Changes to a minibinder modeled against a Clostridiales acyl-CoA thioesterase

The starting design was a 67-residue minibinder that lay with one strand and one helix against an acyl-CoA thioesterase from a Clostridiales bacterium. All structures and outcomes described here were computed, and none was measured.

Target: MNVQPFIRKANYYETDQMGIIHHSNYIRYFEEARIHFMNELGFGYDKVVAGGVDIAVLEVRCRYKTMVRYGDTMRIHVTIKELTPARLVVGYRIEDNETGELKTTGESTHCFLSCGEHRVVRLSKTLPELYGLFEQCATRKQAEGEA

Starting design: VLFEEFARLAAEDFLAKVRKRDRIDESTVRFSVDDDGDLTVTVTVESKNGERTATVRYYNFDGVWRF

A model of the two together, with the target as the first chain:
């Protein structure tokens, strides 16, 4: 499964007085990239909700390597780092779209809840098609060196 | 509004209040819902001056959280 990265321009309103993207914005960037990733798989969030599931966030980590500035265009790569029937770990890499410079890395950790009762469900049973798509995308590399 | 959307907005609001002058190397945001259904957001930031953690609670009123 080959999913295109999410392309997003840094907005003026997202920057501080020095033209640098506020750290508060990166959770939203990751969410937007994750939504795009799901749409590229052909199984968007509308379809997940229609299937009775919410993908709930438990944790977001963000590592700031270099600063994103007003006018930069971000290229955000999304990977599936871990997948079990009850847990999903999503990885993020933000690169400058023009130069390829690595700006930011991150991860988000998720569980799967039923929409009505908000009880933990097993994705492999409740949405087997989506679980299969995630399995195809999952990375199992022991070391993520320079690649 | 789904849990993730409110949790994201709450985390953004909290991170915006962290002192902007600090150079932050890493941030970690954790979300939990307690027995009463209230959302707790815990933010940890790491800088060269050390690690700082703060926690904010949002009250649940029948599926609607408030500051």
């Amino acid at each position: 499964m080959n999913v295109q990265p999410f392309i997003r321009k840094a907005n003026y309103y997202e920057t501080d007085q020095m033209g640098i993207i506020h750290h508060s914005n990166y959770i939203r960037y990751f969410e937007e990239a994750r939504i795009h990733f799901m749409n590229e798989l052909g199984f968007g969030y509308d379809k997940v909700v229609a299937g009775g599931v919410d993908i709930a966030v438990l944790e977001v980590r963000c590592r700031y390597k270099t600063m994103v500035r007003y006018g930069d265009t971000m290229r955000i790569h999304v990977t599936i780092k871990e997948l079990t029937p009850a847990r999903l770990v999503v990885g993020y890499r933000i690169e400058d779209n023009e130069t390829g410079e690595l700006k930011t890395t991150g991860e988000s950790t998720h569980c799967f809840l039923s929409c009505g009762e908000h009880r933990v469900v097993r994705l492999s049973k409740t949405l087997p098609e989506l679980y299969g798509l995630f399995e195809q995308c999952a990375t199992r590399k022991q070391a993520e060196g320079e690649a | 509004v789904l849990f993730e959307e409110f949790a994201r907005l709450a985390a953004e609001d909290f991170l915006a209040k962290v002192r902007k002058r600090d150079r932050i190397d890493e941030s970690t945001v954790r979300f939990s819902v307690d027995d009463d259904g209230d959302l707790t957001v815990t933010v940890t930031v790491e800088s060269k001056n050390g690690e700082r953690t703060a926690t904010v609670r949002y009250y649940n009123f029948d599926g609607v959280w408030r500051f």

The binder's first strand paired with a target strand, with Asp25, Ser27, Val29 and Phe31 making backbone hydrogen bonds to target Tyr64, Cys62, Val60 and Leu58. From the binder's helix, Glu4 formed a salt bridge with target Arg34, while Arg8 and Glu12 rested on target Ser24, Ile27 and Arg28. Each mutant was made from the best binder so far, called the working design, and compared with it.

When L2E/A16I/E26R was modeled, the complex was greatly destabilized. Binder Leu2 and Ala16 had made no consistent contact, whereas Glu26 had formed salt bridges with target Arg61 and Arg63. An arginine there may have been repelled, but the mutant could not be placed reliably, and no change could be singled out.

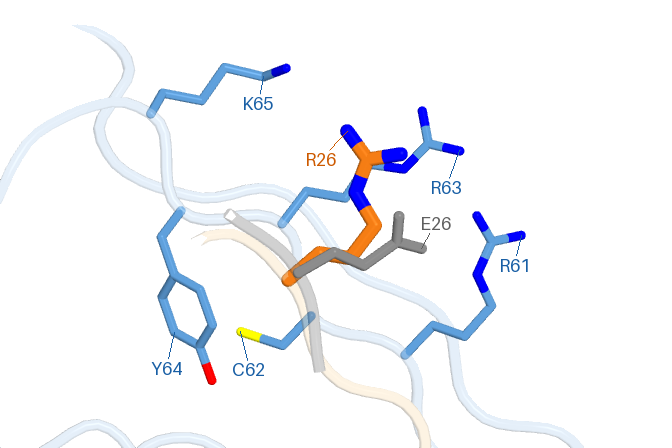
E26R overlaid on the earlier pose near target Arg61 and Arg63, with the old side chain gray, the new one orange and target residues blue. These views use one predicted model apiece and draw its polar contacts as dashes; the text goes by what most predictions agree on, which may be fewer bonds.

E4M/E26L appeared highly detrimental to predicted binding. Nonpolar side chains replaced the binder glutamates that had paired with target Arg34, Arg61 and Arg63, and no dependable pose emerged. They may have suited these charged surroundings poorly, although their effects were not separated.

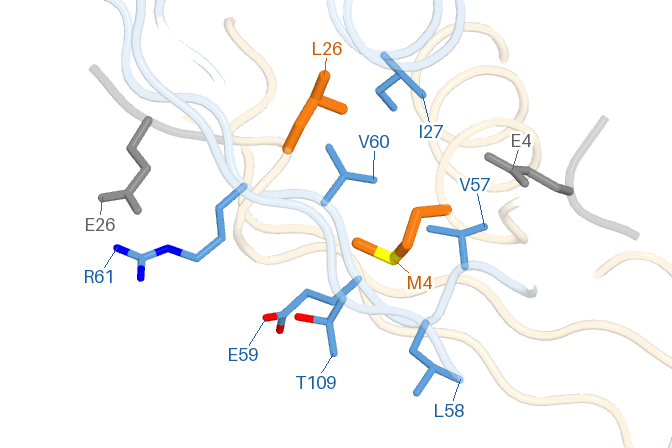
E4M/E26L overlaid on the earlier pose, with target Ile27 and Val57 through Arg61.

The S27M mutant was predicted to bind more strongly and became the working design. Binder Met27 kept the backbone bond to target Cys62 and the packing against target Tyr64, but gave up serine's hydrogen bond to that tyrosine. A longer, nonpolar side chain probably suited the aromatic ring better. Elsewhere, binder Glu5 gained a salt bridge with target Arg28.

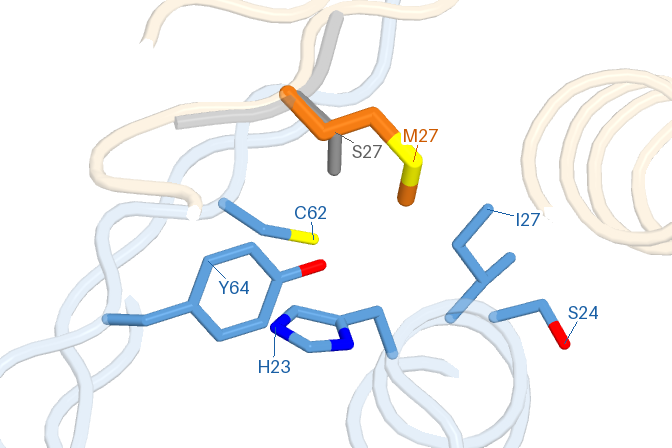
S27M among target His23, Ile27, Cys62 and Tyr64.

Applied to the working design, E26S/R30K was computed to be neutral for binding and was not kept. On the binder's pairing strand, Ser26 still touched target Arg63 but lacked the salt bridge to target Arg61, and Lys30 only grazed target Glu59, where arginine had rested. That salt bridge seemed dispensable.

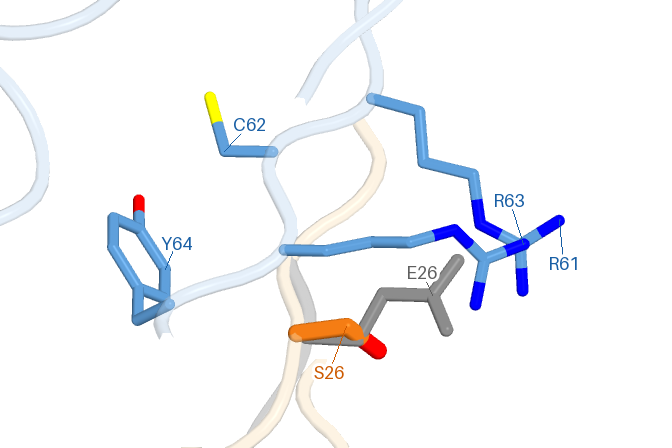
E26S beside target Arg61 and Arg63.

L15V/R23T/V64G left predicted affinity essentially unchanged and was set aside. In the binder's helix, the shorter Val15 reached target His23 but no longer Ser24. Binder Thr23 lost arginine's hydrogen bond to the target Lys65 backbone, and position 64 remained out of contact. A new salt bridge from binder Arg19 to target Asp16 may have offset the losses.

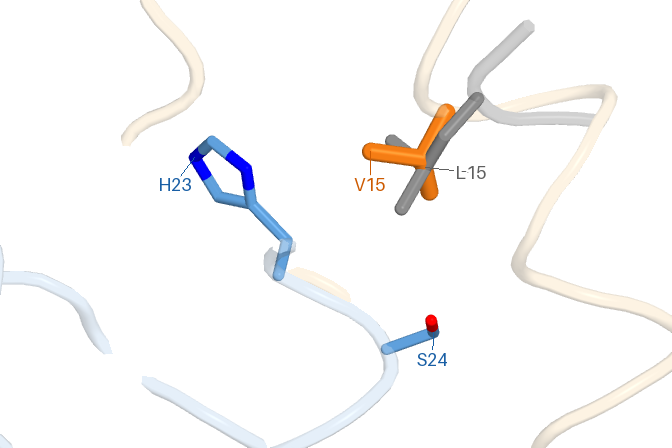
L15V next to target His23 and Ser24.

For L2I/D25E, computed affinity matched that of the working design, which was retained. There, binder Leu2 made backbone hydrogen bonds to target Ile55 and Val57 and lay against target Ala56 and His118. Ile2 held none of these contacts, so the lack of a penalty was unexplained. Binder Glu25 preserved the bond to target Tyr64, which used only backbone atoms.

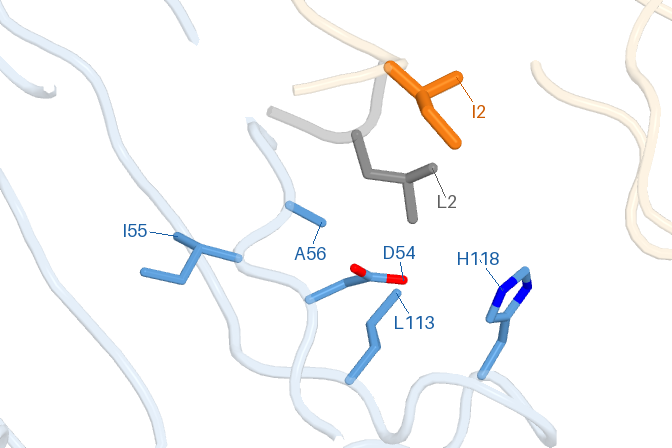
L2I with target Ile55, Ala56 and His118.

When R52E was modeled, the complex was largely unaffected, and the change was dropped. Neither side chain at this position in the binder's third strand engaged the target, which probably explained why reversing the charge mattered little.

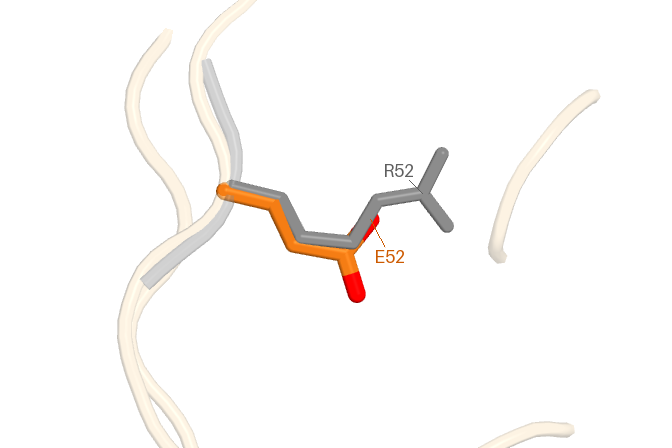
R52E, with no target residue near enough to draw.

I24V appeared inconsequential for predicted binding and was not adopted. This binder loop residue leaned on target His23 and Tyr64 before and after, suggesting that a slightly smaller branched side chain sufficed.

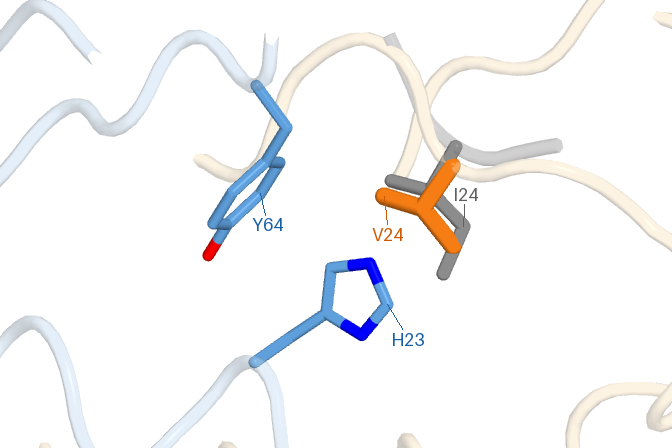
I24V against target His23 and Tyr64.

The L2Y mutant was predicted to bind about as strongly as the working design and did not replace it. Binder Tyr2 added contact with target Leu113 and a hydrogen bond to target His118, but lost the backbone bond to target Ile55. Binder Val1 also let go of target Glu31 and Ala56, so gains and losses may have canceled.

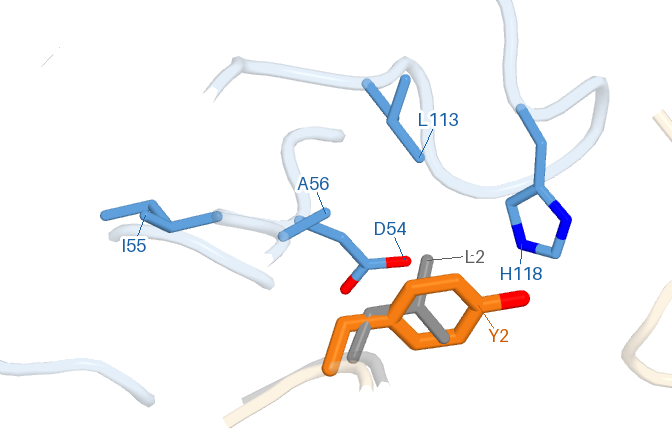
L2Y near target Ala56, Leu113 and His118.

Applied to the working design, R66M was neutral for modeled binding and was not carried forward. Neither residue at this site in the binder's fourth strand made a lasting target contact. New contacts from binder Leu2 to target Asp54 and from binder Leu15 to target His22 brought no evident benefit.

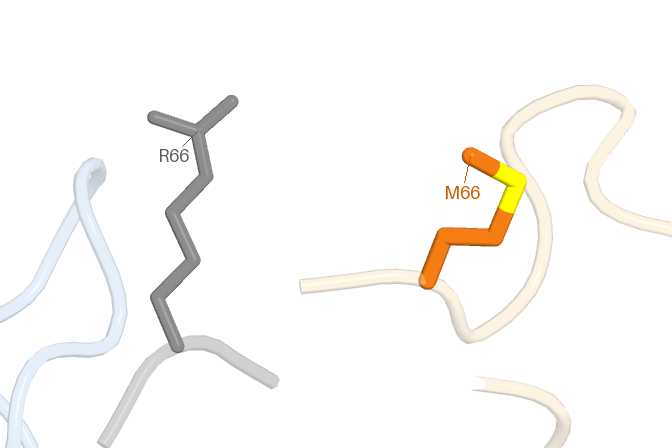
R66M, with the old binder overlaid on the new pose and no target residue close enough to show.

M27S/V64R lowered predicted affinity and was discarded. Binder Ser27 regained its hydrogen bond to target Tyr64, but the salt bridge from binder Glu5 to target Arg28 disappeared, as did some contacts of the binder's N-terminus. Because binder position 64 stayed clear of the target and S27M alone had helped, losing methionine was the likelier cause.

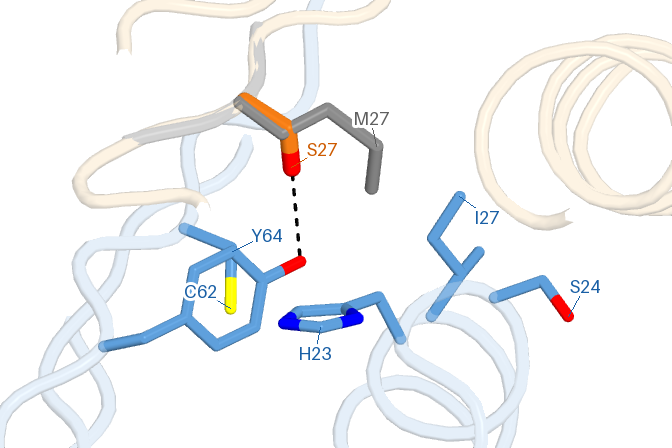
M27S among target His23, Ile27, Cys62 and Tyr64.

With R23G, expected affinity stayed level with the working design, which remained in place. Glycine removed the hydrogen bond from this binder loop residue to the target Lys65 backbone. As with threonine earlier, the result suggested that the bond contributed little.

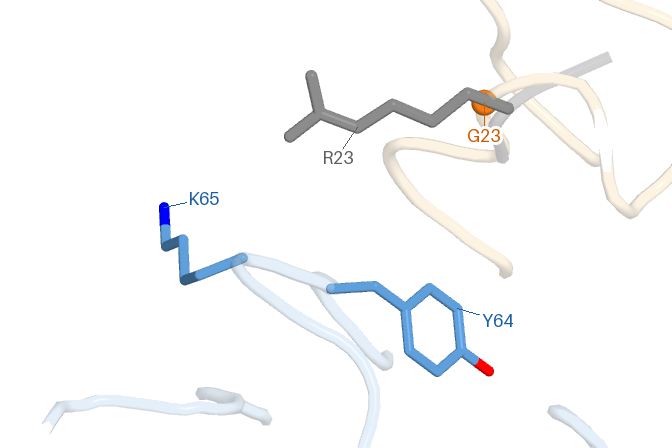
R23G beside target Tyr64 and Lys65.

When L2N was modeled, the complex was about as stable as before, and leucine was kept. The polar binder Asn2 merely brushed target Glu31, abandoning leucine's backbone bonds and packing, and binder Val1 lost its contacts too. Binder Glu4 newly touched target Ile27, but the contacts did not readily explain this tolerance.

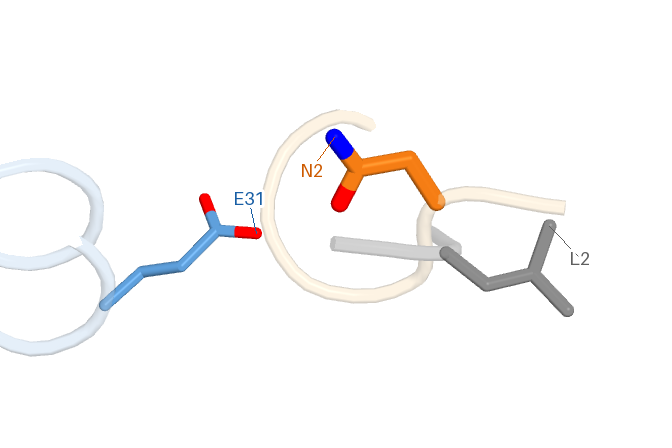
L2N near target Glu31, with the old binder overlaid on the new pose.

V1Y/R23Q appeared to make little difference to computed binding and was not retained. Binder Val1 had touched target Tyr45 and Ala56. Tyr1 kept the backbone-mediated bond to target Glu31, hydrogen-bonded to target Arg34 and spread over target Ile35, Met38, Tyr45, Ile55 and His110. Binder Gln23 lost the bond to target Lys65. Why the broader contact gave no gain was unclear.

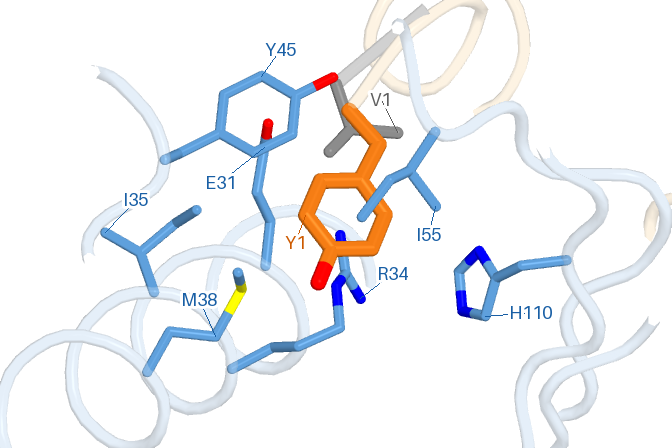
V1Y among target Arg34, Ile35, Met38, Tyr45, Ile55 and His110.

The V1A/L15I mutant was predicted to bind more strongly and became the working design. Binder Ala1 kept its contacts with target Glu31 and Tyr45 but no longer reached target Ala56. Binder Ile15 lay against target His22 and His23, where leucine had met His23 and Ser24, and binder Glu12 also gained target His22. The helix may have fitted these histidines better, but neither change was tested alone.

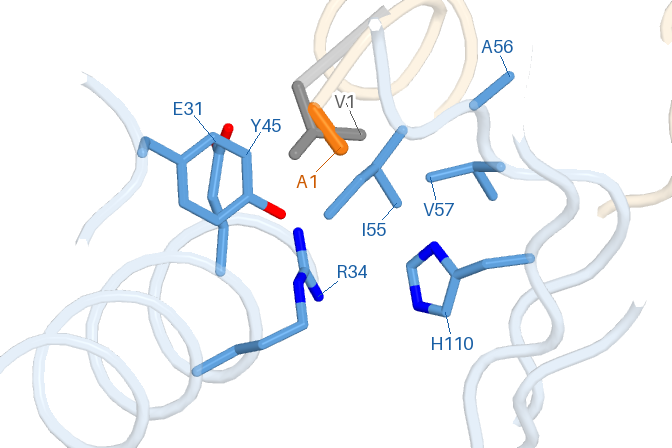
V1A with target Glu31, Tyr45 and Ala56.

Applied to the working design, E26S/R30K/V41A favored predicted binding and was kept. Binder Ser26 and Lys30 still touched target Arg63 and Glu59, respectively, but the salt bridges to target Arg61 and Glu59 were lost. Position 41, in the binder's second strand, made no regular target contact before or after. Binder Val29 gained packing against target Val60, while binder Ala11 left target Ser24. The earlier neutrality of E26S/R30K hinted at an indirect effect of V41A, but the working design had since changed, leaving the cause unresolved.

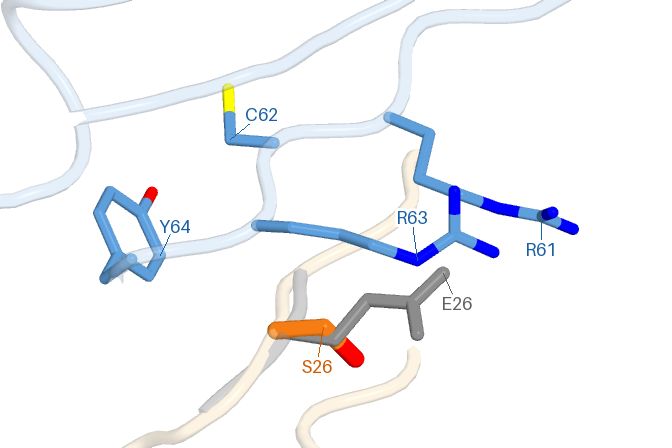
E26S alongside target Arg61 through Tyr64.

The best design overall carried V1A/L15I/E26S/S27M/R30K/V41A. It was predicted to bind far better than the starting design, with a confidently modeled interface.

Final design: ALFEEFARLAAEDFIAKVRKRDRIDSMTVKFSVDDDGDLTATVTVESKNGERTATVRYYNFDGVWRF

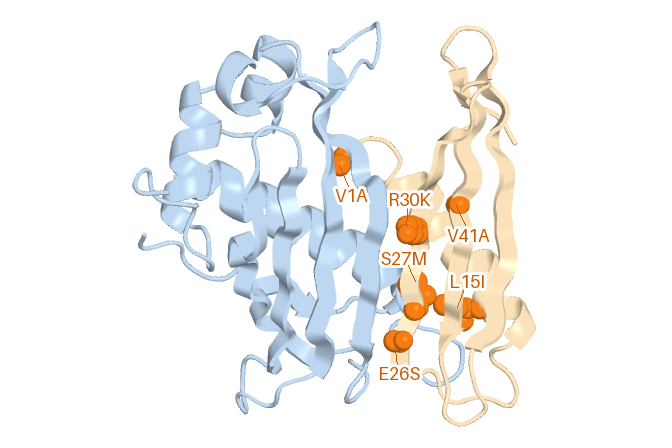
The final complex, with the target pale blue, the binder pale orange and side chains that differ from the start as orange spheres.

Overall, the predictions favored a binder whose positions 25, 27, 29 and 31 paired through the backbone with the target strand from Leu58 to Tyr64. The clearest side-chain preference was for nonpolar methionine over serine at binder position 27, which finally lay against target Ile27, Cys62 and Tyr64. Binder Ile24, Val29 and Phe31 continued this nonpolar surface. The favored helix offered acidic Glu4 and Glu5 to target Arg34 and Arg28, and branched Ile15 to target His22 and His23. Small residues at binder positions 1, 26 and 41, like Ile15 and Lys30, were favored only as parts of combinations.

The predictions tolerated several side chains at binder positions 2 and 23, did not reward extra bulk at the N-terminus, and did not require salt bridges from positions 26 and 30. They argued against returning to serine at position 27 and, on the evidence of combined changes only, against arginine at position 26 or nonpolar residues at both 4 and 26, facing the target's arginines.